# Mutational analysis of a nanobody against a DUF6917 domain-containing protein

The target is a bacterial DUF6917 domain-containing protein, modelled with this sequence: MNPQEDGDKLTVTGRLVKILVHRREDRGMSVDEWASRCVRSGEVHELVTTDQHDTTTGARVDRVGFLGFVEISEAGVVDRGDPVVIDGKRVGSVLGFDSCHFPNHYNILIAVDATVTGRELGLTPDMKVSIGPQP

The site comprises a strand (Lys89 to Gly92), helical residues Glu120 and Leu121, and loop residues Arg23, Glu25, Asp51, His53, Arg63 and Val112 to Val116.

The starting binder is a nanobody (VHH): EVQLVESGGGLVQPGRSLTLSCAASGFLDVVSLLGWYRQAPGKQRELVAAIVVGVTTYIDSVRGRFTISRDNAKNSIYLQMNSLRPEDTALYYCARRRYTGPDGLKVLYWGQGTQVTVSS

In silico complex, binder last:
Amino acid sequence: MNPQEDGDKLTVTGRLVKILVHRREDRGMSVDEWASRCVRSGEVHELVTTDQHDTTTGARVDRVGFLGFVEISEAGVVDRGDPVVIDGKRVGSVLGFDSCHFPNHYNILIAVDATVTGRELGLTPDMKVSIGPQP
Amino acid sequence: EVQLVESGGGLVQPGRSLTLSCAASGFLDVVSLLGWYRQAPGKQRELVAAIVVGVTTYIDSVRGRFTISRDNAKNSIYLQMNSLRPEDTALYYCARRRYTGPDGLKVLYWGQGTQVTVSS
């Protein structure tokens, strides 16, 4: 969130609809130029952790751990830096986006200290996801 | 910004135990890569124990004697040190780290340190 440009916003919420259990060391994702994306209710997007924190446009992201897919319940704007909370546990913050599967969905990249998968976090379908301001 | 504050150090006799605590200000992510380091006089700072998502690692000289743990509700990590030896004497630091590759680590934040002295 850029305090020189951004005011208050509502938190984006959703639920996990599919859990992923794998990681890659050479995935080849690319950081999109946009620091934010609008998401609508009913959209399904992928959550991906990475320990690579370079936000330069086009930065290559190879080390990833896959969490799963989220269906958006309450729409809004996802910004770089937003906290990502799943089942009440803070996982990391939004790094940015990768569009390699567009128009099917976006990959929401989550900055973390060490990559983690949905299995390693004990994630299950129907768990609540929140992205953005936390109470 | 996260601040790390260690406590629990002191002077103890060989064979005794101490528990070190490290409290973080603000919330830590559940995937935060945390660890304890120590620096003996005249030596370089070395990793002692690390924990992420319940997986723990130890250097050989402390394995079986030291136990790292994490309490997410208290936003804290601990180091239980049993069967202390004079060579465990050091300034102990809590640290948050990040992987920089398969074999690389970077320390993001250090605590101020807590002194452990083991002597007769």

Numbering is sequential along each chain, with no antibody scheme. All structures and outcomes are computed, not measured experimentally. Each variant derives from the current lead, initially the starting nanobody.

## 1. R98Y

Arg98 in binder CDR3 hydrogen-bonds to target His53 and rests against both His53 and Asp113. The predicted effect of R98Y on binding is detrimental. No reliable pose emerges, but tyrosine plausibly sacrifices the hydrogen bond and the attraction to Asp113.

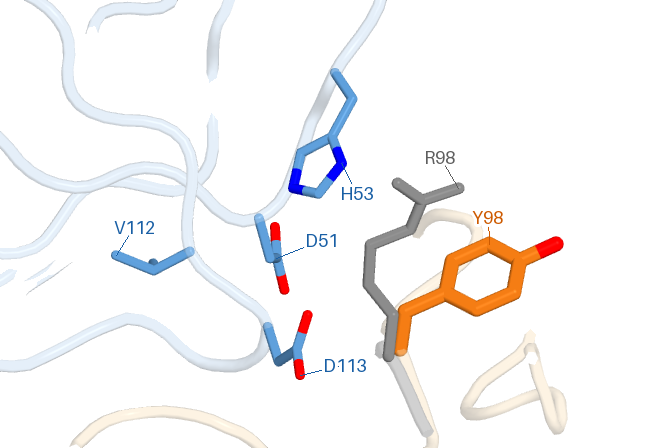
R98Y near target Asp51, His53, Val112 and Asp113, with the old side chain gray, the new one orange and target residues blue. In every panel, a dashed line is a polar contact in that particular model; the discussion ignores those that don't recur across predictions.

## 2. V55R

Val55 in binder CDR2 has no consistent target contact. For V55R, predicted binding is higher, and this variant becomes the current lead. Arginine forms a salt bridge with target Glu120, which probably outweighs repulsion from nearby target Arg23. Binder Val31 also gains contact with target Leu121.

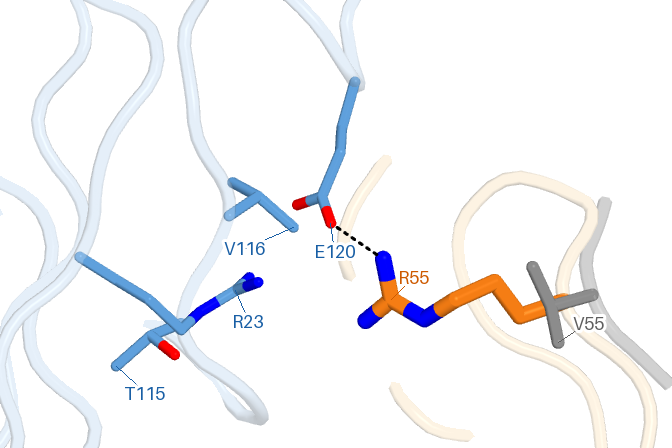
V55R near target Arg23, Thr115, Val116 and Glu120.

## 3. D29W, V30D and S32R

In binder CDR1, Asp29 lies along target Arg90 to Gly92 and forms a salt bridge with Arg90. Binder Val30 contacts target Lys89 and shares a backbone hydrogen bond with Arg90, while binder Ser32 grazes target Asp113. Owing to these mutations, the modelled complex weakens greatly and lacks a dependable pose. Losing the salt bridge may contribute, although no mutation is isolated.

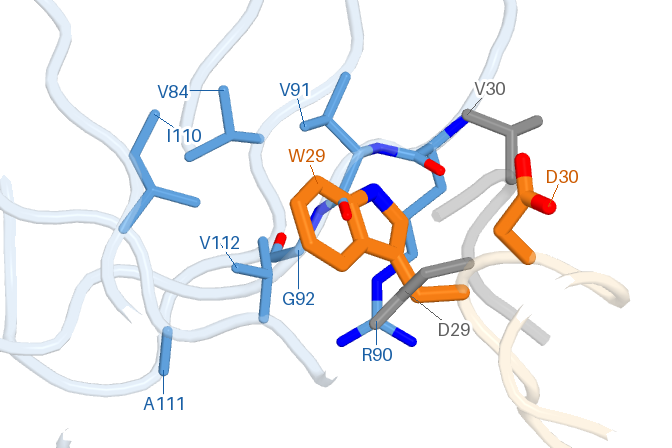
D29W and V30D superimposed on the earlier pose, near target Arg90, Val91 and Gly92.

## 4. T100S

Thr100 in binder CDR3 only brushes target Arg63. With T100S, predicted binding comes out about equal to that of the current lead, which is retained. Serine makes no persistent contact, suggesting that the threonine methyl group adds little.

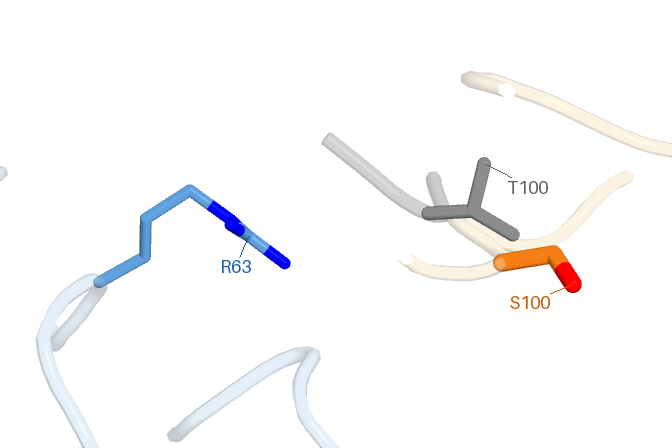
T100S near target Arg63.

## 5. L108E

Leu108 in binder CDR3 makes marginal contact with target Asp113. Under L108E, computed affinity moves downward. The pose is uncertain, but repulsion between the new carboxylate and Asp113 is a possible cause.

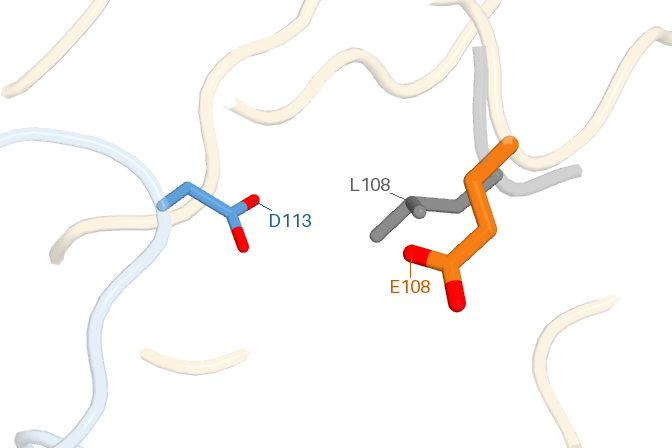
L108E near target Asp113.

## 6. R96N

Arg96 in binder CDR3 forms a salt bridge with target Asp113. Predicted affinity for the R96N variant goes down sharply, and the binder cannot be placed reliably. Short, neutral asparagine cannot replace the ion pair, which appears to be an anchor.

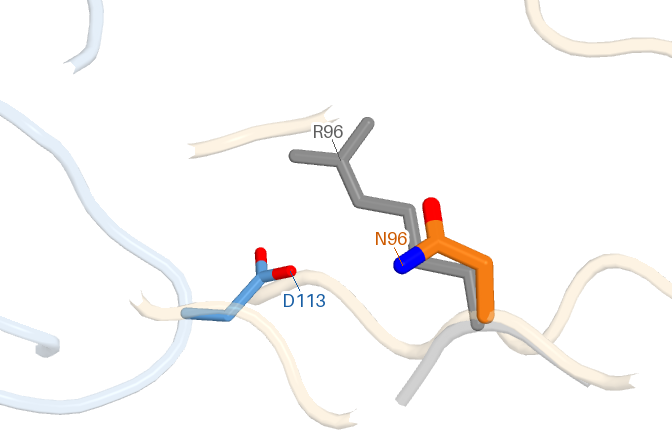
R96N superimposed on the earlier pose, near target Asp113.

## 7. V53W

Val53 in binder CDR2 sits against target Leu121. The predicted effect of V53W is unfavorable. Tryptophan contacts target Val116 and Glu120 instead, suggesting that the bulky ring cannot reproduce valine's fit against Leu121.

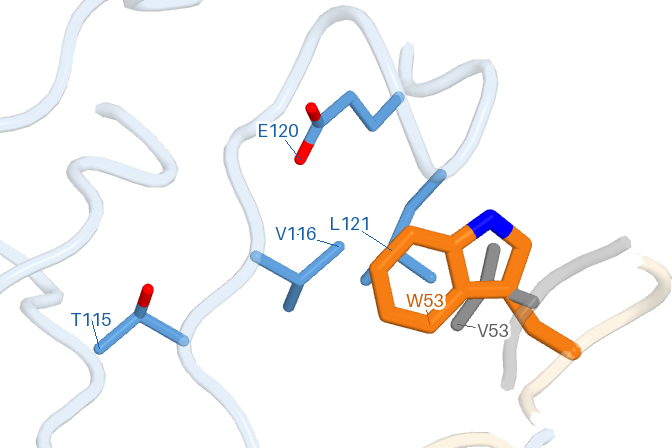
V53W near target Val116, Glu120 and Leu121.

## 8. D29Q, S32R and R98W

Binder Asp29 pairs with target Arg90, binder Ser32 skims target Asp113, and binder Arg98 hydrogen-bonds to target His53. For this combination, predicted binding is much lower, with no well-defined pose. Removing charged side chains that engage the target is a likely cause, though S32R may also contribute.

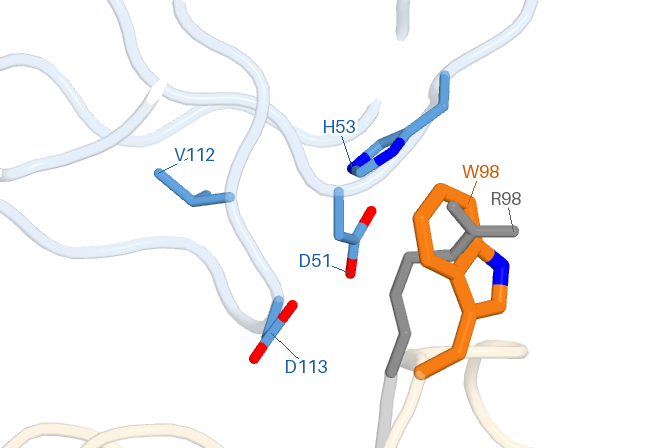
R98W superimposed on the earlier pose, near target His53 and Asp113.

## 9. R55A

Binder Arg55 pairs with target Glu120, close to target Arg23. Owing to R55A, the modelled complex weakens. Alanine has no stable target contact, and a new salt bridge between binder Arg98 and target Asp113 does not compensate. This supports the value of the Glu120 ion pair.

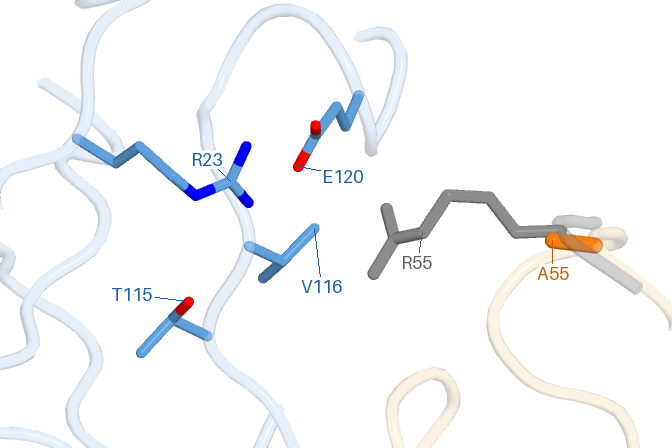
R55A near target Arg23 and Glu120.

## 10. F27Y, S32G and R55A

Binder Phe27 and Ser32 lightly touch target Arg90 and Asp113, respectively, while binder Arg55 pairs with target Glu120. With these mutations, predicted binding comes out far weaker than for the current lead, and the pose is unresolved. The loss exceeds that of R55A alone, so the CDR1 mutations probably add a cost, perhaps through glycine's flexibility.

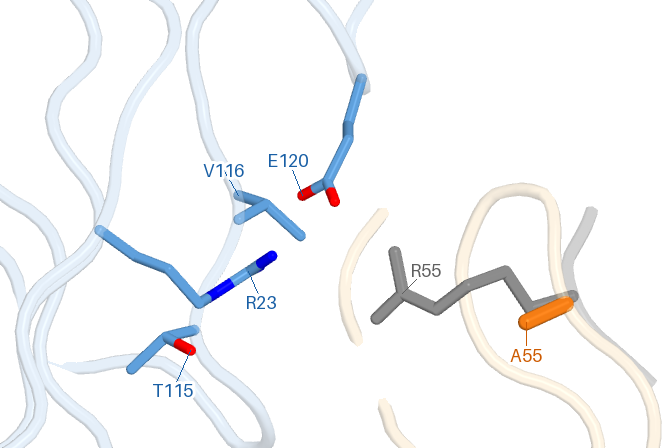
R55A near target Arg23, Thr115, Val116 and Glu120.

## 11. R97M

Arg97 in binder CDR3 scarcely contacts target Asp113. Under R97M, computed affinity moves upward substantially, and the variant becomes the current lead. Methionine is equally peripheral, so contacts do not explain the gain. Removing a positive charge between binder Arg96 and Arg98 may favor the loop's bound shape.

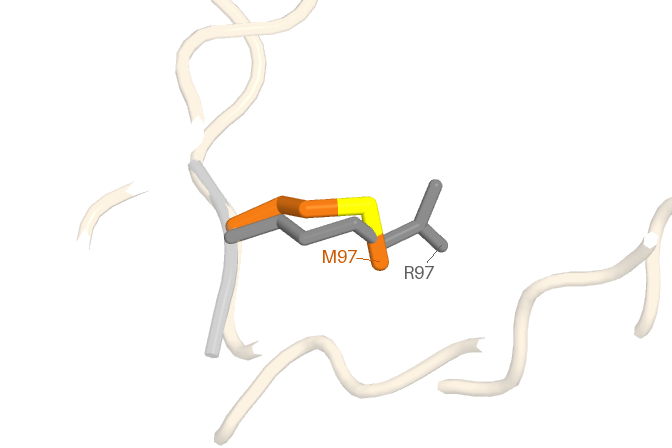
R97M, with no target residue close enough to draw.

## 12. M97K

Binder Met97 only grazes target Asp113. Predicted affinity for the M97K variant goes down, although lysine keeps the same faint contact. Both lysine and arginine fare worse than methionine, suggesting that positive charge is unfavorable here.

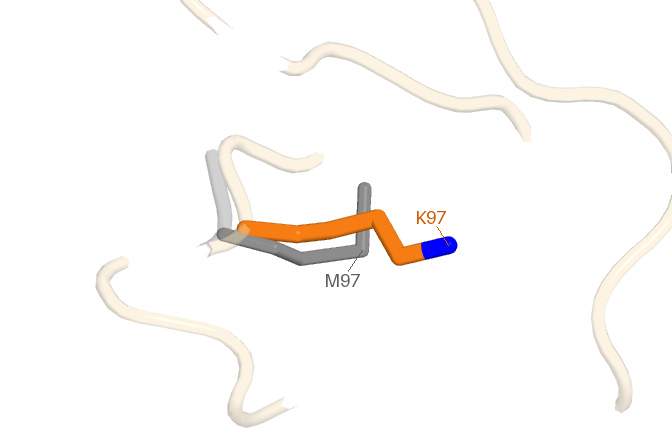
M97K, with no target residue close enough to draw.

## 13. M97L, Y99R and P102G

In binder CDR3, Met97 brushes target Asp113 and Pro102 has no regular partner. Binder Tyr99 contacts target Asp51 and Ala114 and shares a backbone hydrogen bond with Asp113. The predicted effect of the combination is favorable, and all three mutations enter the current lead.

Binder Arg99 keeps the backbone bond and Ala114 contact while forming salt bridges with target Glu25 and Asp51, despite nearby target Arg63. Binder Arg55 also settles against target Glu120. Charge complementarity at position 99 is a plausible explanation, but its contribution is not isolated.

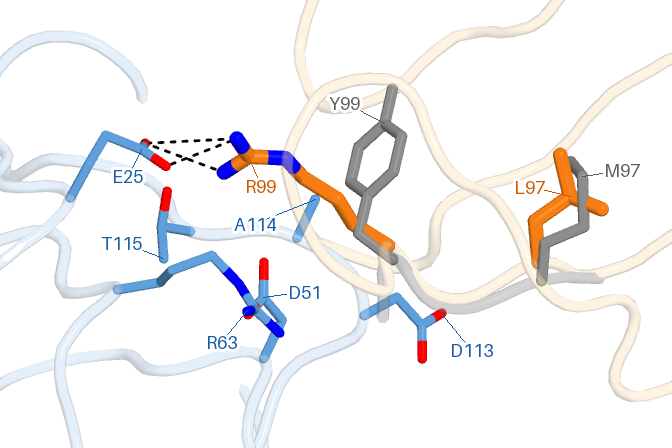
Y99R and M97L with target Glu25, Asp51, Arg63 and Asp113.

## 14. T100S

Binder Thr100 still lightly touches target Arg63. For T100S, predicted binding is steady, and the current lead keeps threonine. Serine retains the light contact. Binder Arg99 loses its salt bridge to target Asp51, suggesting that this particular pair is dispensable.

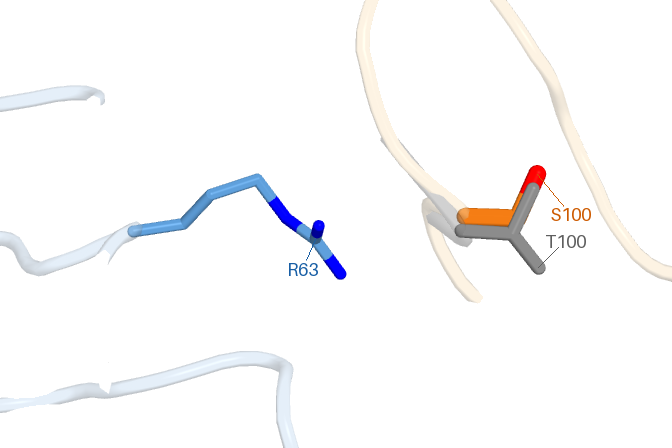
T100S near target Arg63.

## 15. L105F

Leu105 in binder CDR3 has no lasting target contact. After L105F, the modelled complex stays about as stable as before, and the mutation is not adopted. Phenylalanine also finds no partner, which probably explains the tolerance. Binder Arg55 loses its packing against target Glu120 without evident cost.

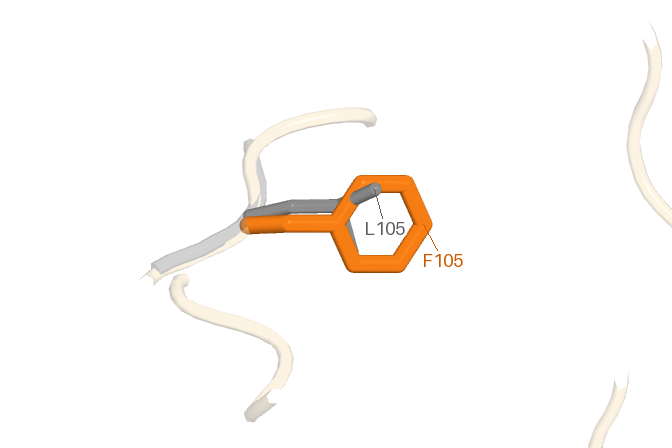
L105F, with no target residue close enough to draw.

## 16. F27E, V30W and T100Y

Binder Phe27 and Val30 rest against target Arg90 and Lys89, respectively, and binder Thr100 skims target Arg63. With these mutations, predicted binding comes out about equal to that of the current lead, which stands.

Binder Trp30 keeps the Lys89 contact and the backbone bond to Arg90, and also reaches target Val91, Leu121 and Leu123. On the binder, Glu27 disengages, Tyr100 remains peripheral, and Arg55 loses packing against target Glu120. Gains and losses may cancel.

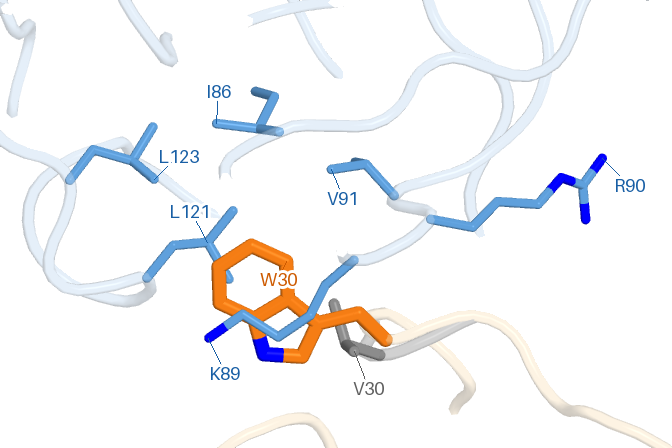
V30W near target Lys89, Val91, Leu121 and Leu123.

## 17. F27N, D29Y and R99Y

Binder Phe27 lies against target Arg90, which also pairs with binder Asp29. Binder Arg99 pairs with target Glu25 and Asp51. Under these mutations, computed affinity moves downward.

Binder Asn27 hardly reaches Arg90, Tyr29 lies along the target strand, and Tyr99 preserves the backbone bond to target Asp113. The salt bridges from positions 29 and 99 disappear, which probably outweighs a new contact between binder Val53 and target Glu120.

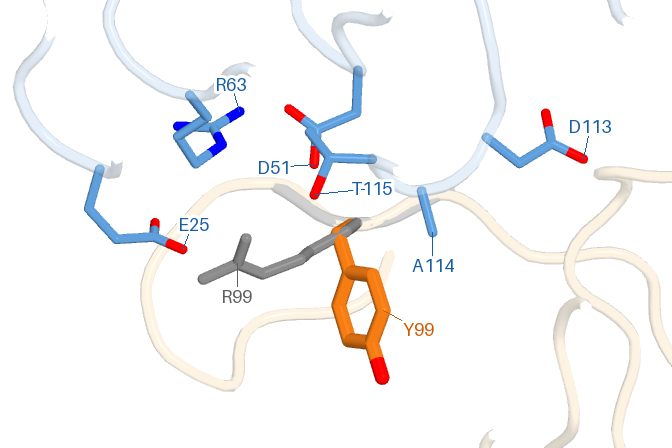
R99Y near target Glu25, Asp51, Asp113 and Ala114.

## 18. F27Y, V31L and L97F

Binder Val31 nestles among target Val91, Val112, Val116 and Leu121. Binder Phe27 contacts target Arg90, and binder Leu97 grazes target Asp113. Predicted affinity for this variant goes down markedly.

Positions 27 and 97 keep their contacts, but binder Leu31 loses target Val112, and binder Val53 and Arg55 lose packing against target Leu121 and Glu120, respectively. The larger leucine may displace CDR2, although the other mutations could share responsibility.

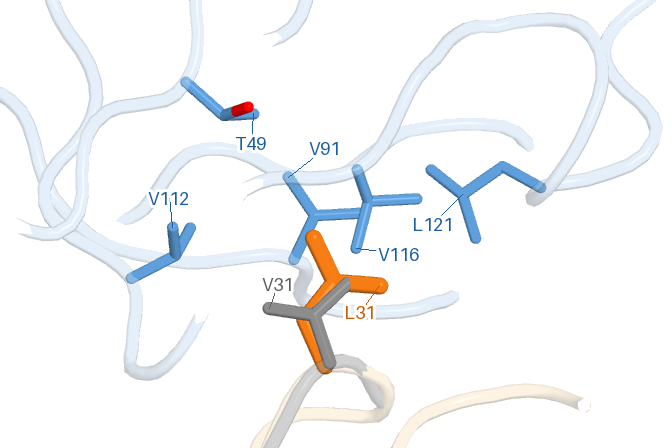
V31L near target Val91, Val112, Val116 and Leu121.

## Final design and target preferences

The best design is variant 13, which carries V55R, R97L, Y99R and P102G and is predicted to bind far better than the starting nanobody, with a confidently modelled interface.

Its sequence is: EVQLVESGGGLVQPGRSLTLSCAASGFLDVVSLLGWYRQAPGKQRELVAAIVVGRTTYIDSVRGRFTISRDNAKNSIYLQMNSLRPEDTALYYCARLRRTGGDGLKVLYWGQGTQVTVSS

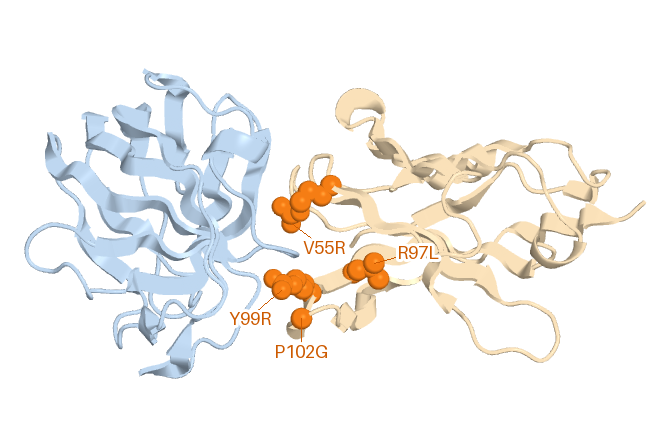
The final complex, with the target pale blue, the binder pale orange and side chains that differ from the start as orange spheres.

The predictions favor binder arginines facing the target's acidic and polar residues: Arg96 at Asp113, Arg98 at His53, Arg55 at Glu120 and, with less direct support, Arg99 at Glu25 and Asp51. Target Asp113 is central, also hydrogen-bonding to the backbones of binder Leu33 and Arg99.

Along the target strand, the favored arrangement engages Arg90 through binder Phe27, acidic Asp29 and the backbone of residue 30. Compact binder valines at 31 and 53 suit the hydrophobic patch around target Val116 and Leu121. Binder position 97 favors an uncharged, nonaromatic side chain, either methionine or, tested only in combination, leucine. Positions 100 and 105 tolerate the substitutions tried.

The predictions argue against replacing the interface arginines and against positive charge at binder position 97, glutamate at 108 or tryptophan at 53. Removing the acid at 29, replacing Ser32 and enlarging residue 31 also look unfavorable, although that evidence comes only from combined mutations.